A phenylalanine, next to a proline on a short helix, marks this site on a GST N-terminal domain-containing protein from Salinivibrio.

Target: MNSHIWRHLKIRPDDPEGNIMADLNGLSLYHKEHCPFCHKVRAVMTELKLDIPLVDMNANAEEWQRLQTEGGKGMVPCLRIDQGGETQWMYESDDIIEYLRDNFA

Starting antibody Fv: VH: EVQLVQSGAEVKKPGSSVKVSCKASGGSSSIDVLSWVRQAPGQGLEWMGVIDTILDTTNYAQKFQGRVTITADESTSTAYMELSSLRSEDTAVYYCARLSDHGYAFGSWGQGTLVTVSS VL: NFMLTQPHSVSESPGKTVTISCTRSSGSIESNSLQWYQQRPGSAPTTVIYEGTYRPSGVPDRFSGSIDSSSNSASLTISGLKTEDEADYYCQSSDVIKGYSVFGGGTKLTVL

A model of the two together, with the target as the first chain:
Amino acid sequence: MNSHIWRHLKIRPDDPEGNIMADLNGLSLYHKEHCPFCHKVRAVMTELKLDIPLVDMNANAEEWQRLQTEGGKGMVPCLRIDQGGETQWMYESDDIIEYLRDNFA
Amino acid sequence: EVQLVQSGAEVKKPGSSVKVSCKASGGSSSIDVLSWVRQAPGQGLEWMGVIDTILDTTNYAQKFQGRVTITADESTSTAYMELSSLRSEDTAVYYCARLSDHGYAFGSWGQGTLVTVSS
Amino acid sequence: NFMLTQPHSVSESPGKTVTISCTRSSGSIESNSLQWYQQRPGSAPTTVIYEGTYRPSGVPDRFSGSIDSSSNSASLTISGLKTEDEADYYCQSSDVIKGYSVFGGGTKLTVL
Repeated sequence: MNSHIWRHLKIRPDDPEGNIMADLNGLSLYHKEHCPFCHKVRAVMTELKLDIPLVDMNANAEEWQRLQTEGGKGMVPCLRIDQGGETQWMYESDDIIEYLRDNFA
Repeated sequence: EVQLVQSGAEVKKPGSSVKVSCKASGGSSSIDVLSWVRQAPGQGLEWMGVIDTILDTTNYAQKFQGRVTITADESTSTAYMELSSLRSEDTAVYYCARLSDHGYAFGSWGQGTLVTVSS
Repeated sequence: NFMLTQPHSVSESPGKTVTISCTRSSGSIESNSLQWYQQRPGSAPTTVIYEGTYRPSGVPDRFSGSIDSSSNSASLTISGLKTEDEADYYCQSSDVIKGYSVFGGGTKLTVL
């Protein structure tokens, strides 16, 4: 099976029994309330019915510092992806939206 | 990656109005957040206002409040700026500038539209 | 509203370093982001620094930006000056809550 078929079925090769919704435990969105690009991502989360935790940069100075140092840029939106003991930091609202649609739509 | 193409140069009489268009193409082709910035001959950049199609808001610089109207049509990926009650000091190159995800920077600029107001 | 103040002009010889300042009159420069644009004659502006310190892809590393929160100011530094750096330079900042932007008055850089 090629990757195109997996995307179509919304079933990952390593979890054919559909435990894909449990993977939300590894996701969080670093955001600011008034940022239009953050709103764009949150709107897609609502459309896809994804309850991904929001980390507000205006309310969480420690997490703002973590975004800058571990993520590499103090910019929002950024999707934090914790998987397999590793953390990926995905910037750019359109890339985040593509990721969400590819994995959860 | 998003490209902005503006309408052509215009010559206007004092007291009239001008409407400049800015079409987005390439990439997502979305307007998103787009500002209008003008530059009179030999002068600096002057921010005029913004349309935010994501949050559905507009904001205008105080200097242009009441004379400028910024709109967008997402179905054609086109933004518009209309400036009314034109005077000779409105002679300028008018740019559209699209906000990027990169920290509120204007990541794409149109080529500019020269508007000449002459009696 | 706030203002951004830049020197009107600066000049320096090829190979040297120049620094262009930008001071924000009110509201924190650090909280509201700060950008630098280069504009060559007859062309639209292009971004050389965003968010105070970051370079877009394709901008040489001899361009650098810094923020001084104590003076509420930013600096654009260009080292190893080349004749092609001769241009107008603008800083730009925003009021991110009220949703408007301001440009500095611009600085003409002459390379002699």

All structures and binding outcomes here come from a prediction model, not from experiment. H: and L: mark the binder's heavy and light chains, target residues have no prefix, and numbering is sequential along each chain. Each round mutates the template, the best design so far.

## Round 1

H:L55 in CDR-H2 touches P36 and H39, and L:E51 in CDR-L2 touches M75. What do H:L55N and L:E51R do?

The variant scores below the template. Asparagine hydrogen-bonds to H39 but leaves P36, while arginine keeps M75. Lost nonpolar contact may outweigh the new bond.

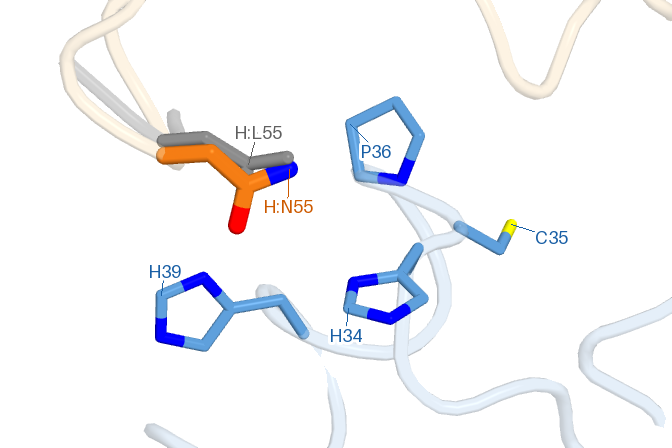
H:L55N beside P36 and H39, with the old side chain gray, the new one orange and target residues blue. Throughout, dashed lines are the polar contacts of just the one model drawn; the description keeps to bonds found in a majority of the models.

## Round 2

H:H102 in CDR-H3 hydrogen-bonds to E92. What if H:H102P is paired with H:L55F, replacing the leucine on P36 and H39?

This design is more likely to bind, by the model, and becomes the template. Phenylalanine adds H34 and C35 to leucine's contacts, and proline lies against M75, Y91 and E92. Broader packing at either position could be responsible.

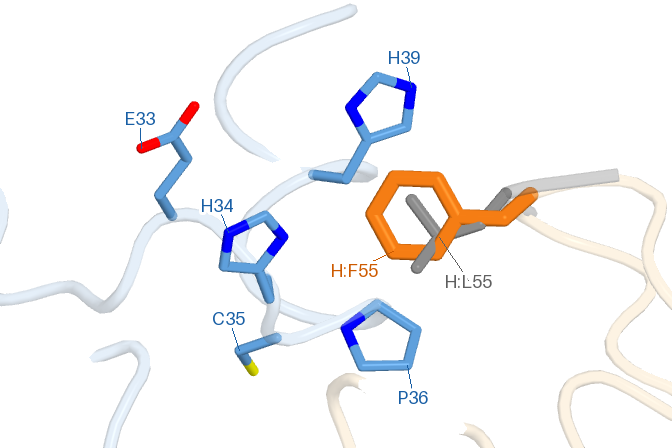
H:L55F with H34, C35, P36 and H39.

## Round 3

In CDR-H3, H:S100 grazes F37, while H:D101 contacts F37 and E92 and hydrogen-bonds to the side chain and backbone of S93. How do H:S100I and H:D101G fare?

They are expected to reduce affinity sharply. Both new residues only brush F37, and losing the bonds to S93 is the likely cost.

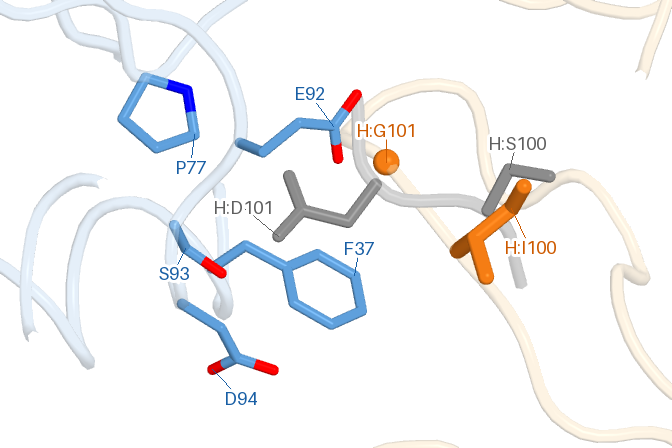
H:D101G and H:S100I near F37, E92 and S93.

## Round 4

L:Y54 in CDR-L2 rests on K73 and M75 and hydrogen-bonds to the G74 backbone; L:Y100 in CDR-L3 has no stable contact. What follows from L:Y54N and L:Y100I?

Binding becomes less likely, by the model. Neither replacement holds the target, and L:E51 loses M75. Asparagine may be too short to reach this loop.

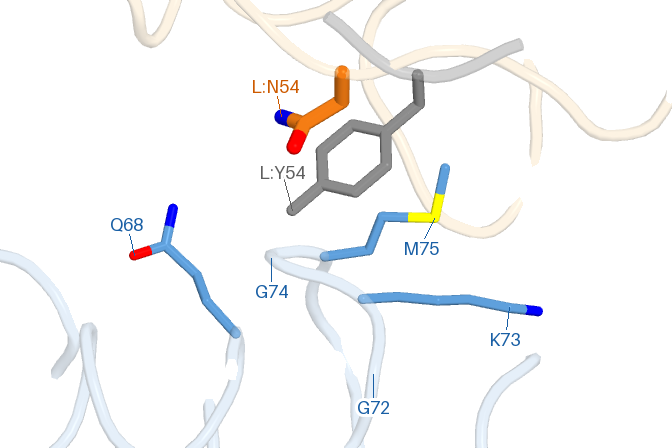
L:Y54N beside K73, G74 and M75.

## Round 5

H:G103 in CDR-H3 skims M75, and L:Y54 lies along K73 to M75. What is the effect of H:G103R and L:Y54R?

The pair scores far below the template. H:R103 forms a salt bridge with E92, but L:R54 sits near the similarly charged K73. Repulsion and lost ring packing plausibly outweigh the bridge.

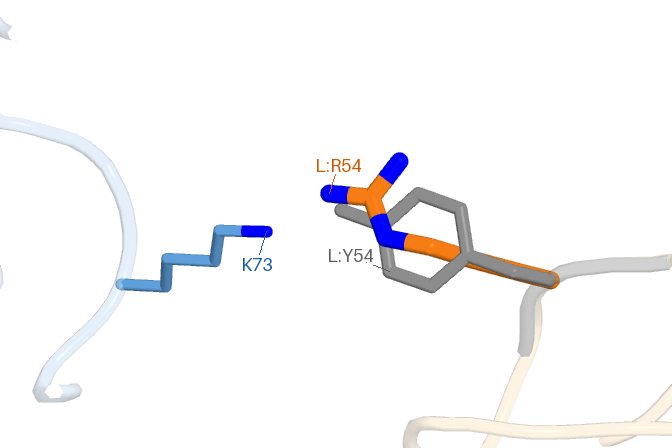
L:Y54R near K73, with the old binder laid onto the new pose.

## Round 6

H:P102 meets M75, Y91 and E92, while L:Y54 spans K73 to M75. Where do H:P102H and L:Y54F leave the design?

It is less likely to bind, by the model. Histidine keeps M75 and hydrogen-bonds to E92 but gives up Y91. Phenylalanine, lacking the hydroxyl, merely touches G74. Either loss could matter.

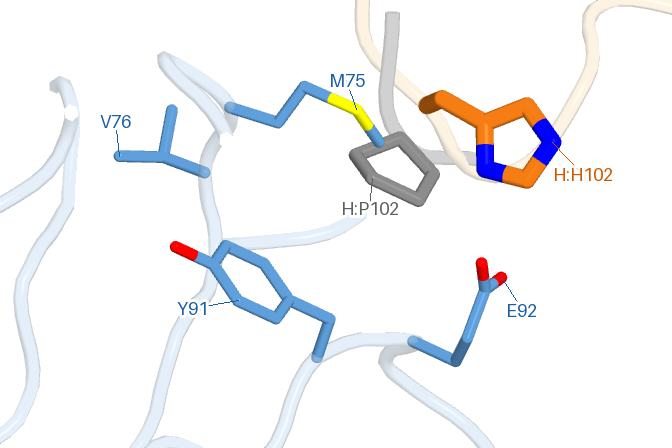
H:P102H among M75, Y91 and E92.

## Round 7

H:F55 covers H34, C35, P36 and H39, and H:D101 bonds to S93. What happens with H:F55M and H:D101Y?

A large drop in affinity is expected. Methionine retains only P36 and H39, and tyrosine just grazes F37, M75 and E92. Bulk apparently cannot replace aspartate's hydrogen bonds, though the lost ring at H:55 may share the blame.

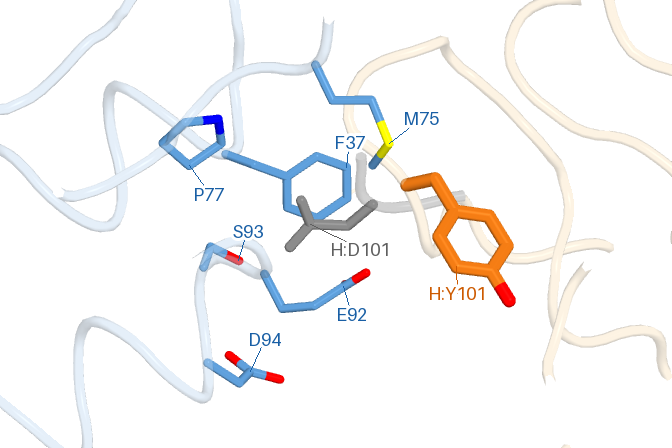
H:D101Y with F37, M75, E92 and S93.

## Round 8

H:P102K replaces the proline against M75, Y91 and E92, and L:Y54N removes the ring on K73 and M75. How does this compare?

It scores below the template. The pose shifts, lysine touches only E92, and asparagine again finds no lasting partner. Opposite charge near E92 seems insufficient to repay the lost packing.

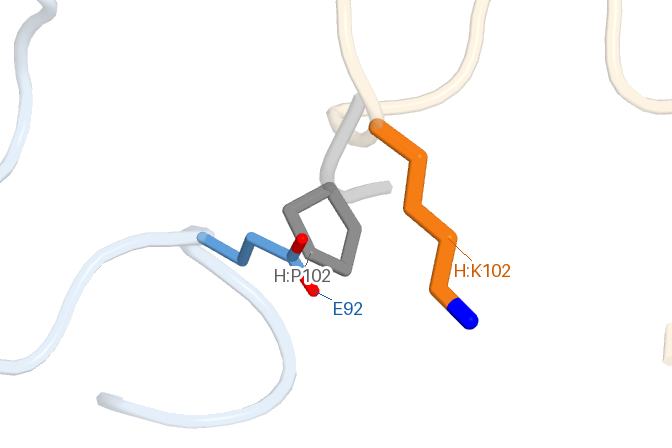
H:P102K near E92, with the old binder laid onto the new pose.

## Round 9

H:D32 in CDR-H1 touches F37 and forms a salt bridge with K40; H:F55 covers H34 to P36 and H39. What do H:D32G and H:F55L bring?

They are expected to reduce affinity. Glycine loses both partners and leucine keeps only H39. New light-chain contacts, including a salt bridge from L:E51 to K32, apparently do not compensate.

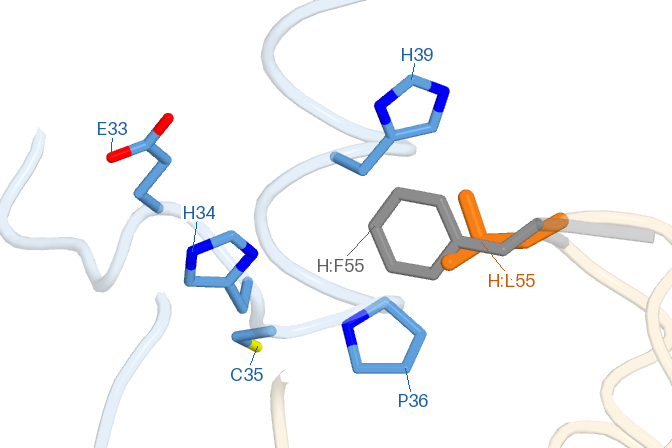
H:F55L beside H34, C35, P36 and H39.

## Round 10

H:F55A removes the ring around P36, and L:Y54M the ring on K73 and M75. What is the result?

The design is much less likely to bind, by the model. Alanine makes no steady contact, and methionine meets Q68 instead. Uncovering both patches probably explains the large effect.

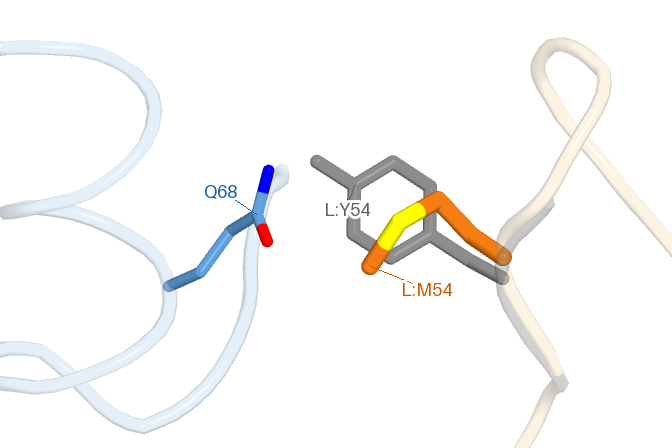
L:Y54M near Q68, with the old binder laid onto the new pose.

## Round 11

H:V33 in CDR-H1 sits against P36, which H:D52 in CDR-H2 lightly brushes. How does the site respond to H:V33F and H:D52L?

The variant scores far below the template. The model cannot place it reliably, so its contacts are unknown. Crowding around P36 is one possibility.

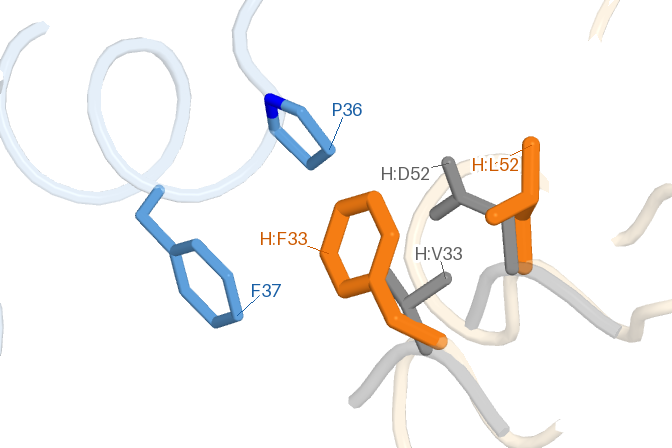
H:V33F and H:D52L near P36 and F37, with the variant laid onto the template's pose.

## Round 12

L:N32 in CDR-L1 grazes K32 and W64, and L:G99 in CDR-L3 has no regular target partner. Do L:N32Y and L:G99N matter?

They are expected to enhance affinity, and both enter the template. Neither new residue steadily touches the target, so contacts do not explain the gain.

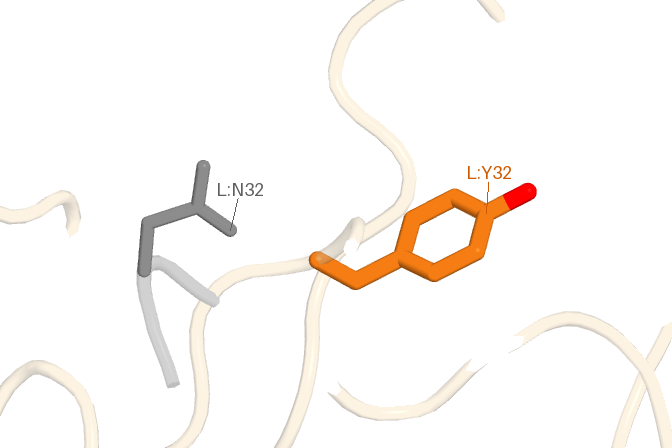
L:N32Y, with the old binder laid onto the new pose and no target residue close enough to draw.

## Round 13

H:L99 in CDR-H3 touches F37. L:Y54 rests on K73 and M75, now without its G74 bond. What about H:L99I with L:Y54F?

This design scores above the template and replaces it. Both residues keep their partners, leaving the cause unclear. The tyrosine hydroxyl, bonded before round 6, may be dispensable here, or isoleucine may fit F37 better.

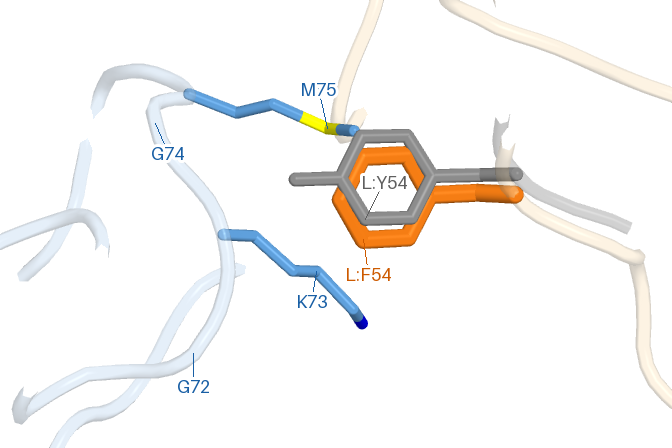
L:Y54F beside K73, G74 and M75.

## Round 14

H:S28 in CDR-H1 hydrogen-bonds to D94, as H:D101 does to S93. What comes of H:S28R and H:D101I?

By the model, binding is far less likely. No reliable pose emerges. Isoleucine's side chain cannot bond to S93, which fits the other H:101 replacements, although arginine may contribute.

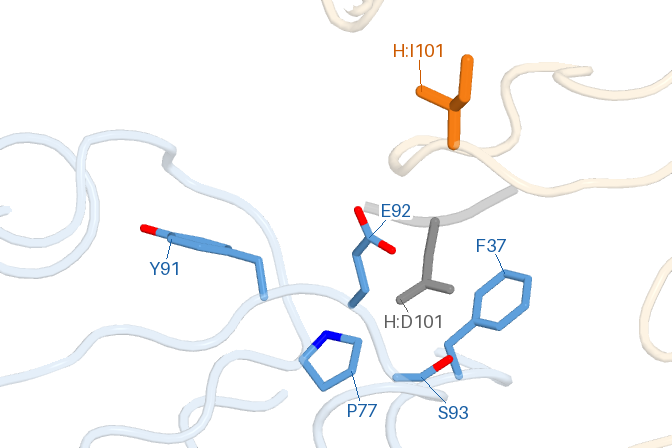
H:D101I near F37, E92 and S93, with the variant laid onto the template's pose.

## Round 15

H:D52 skims P36, and L:F54 lies on K73 and M75. How do H:D52E and L:F54Y turn out?

They are expected to reduce affinity greatly. Both keep their contacts, but H:F55 loses H34 and H:Y104 loses C35. The longer glutamate may disturb its neighbours, though its effect is not isolated.

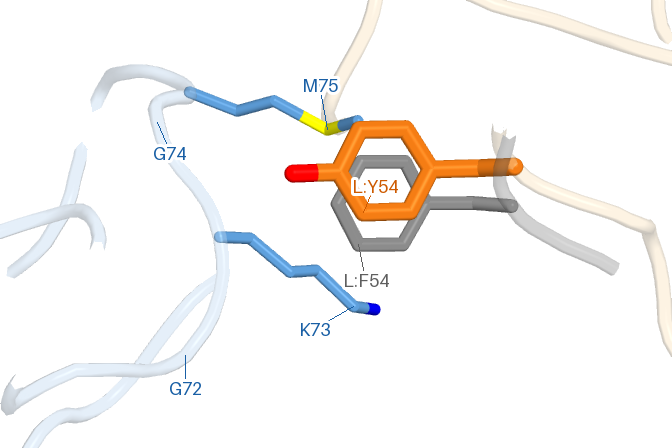
L:F54Y alongside K73, G74 and M75.

## Round 16

H:F55 covers H34 to P36 and H39, while H:P102 meets M75, Y91 and E92. What if H:F55L and H:P102H restore the starting residues?

The result scores far below the template. Leucine keeps only P36 and H39, histidine keeps only M75, and the pose shifts, bringing H:D101 near the like charge of E92. The two original replacements appear jointly to help seat the binder.

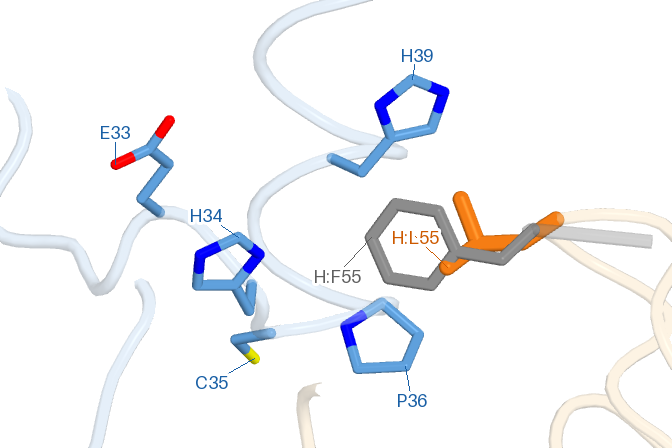
H:F55L with H34, C35, P36 and H39.

## What the target favors

The best design comes from round 13 and scores far above the start. It carries H:L55F, H:L99I, H:H102P, L:N32Y, L:Y54F and L:G99N.

Final design: VH: EVQLVQSGAEVKKPGSSVKVSCKASGGSSSIDVLSWVRQAPGQGLEWMGVIDTIFDTTNYAQKFQGRVTITADESTSTAYMELSSLRSEDTAVYYCARISDPGYAFGSWGQGTLVTVSS VL: NFMLTQPHSVSESPGKTVTISCTRSSGSIESYSLQWYQQRPGSAPTTVIYEGTFRPSGVPDRFSGSIDSSSNSASLTISGLKTEDEADYYCQSSDVIKNYSVFGGGTKLTVL

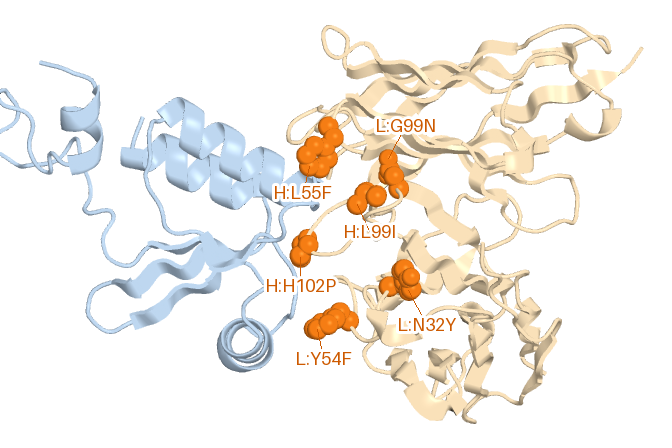
The final complex, with the target pale blue, the binder pale orange and side chains that differ from the start as orange spheres.

The predictions favor nonpolar packing around P36 and F37: phenylalanine at H:55, supported by H:V33, H:I54, H:I99 and H:Y104. Around M75 they favor proline at H:102 and an aromatic ring at L:54. They also favor aspartate at H:101, bonded to S93, and at H:32, paired with K40.

They argue against replacing H:D101, shrinking the rings at H:55 or L:54, adding bulk at H:33 and H:52, or placing positive charge beside K73. Because the mutations come in pairs, each single-position preference remains an inference.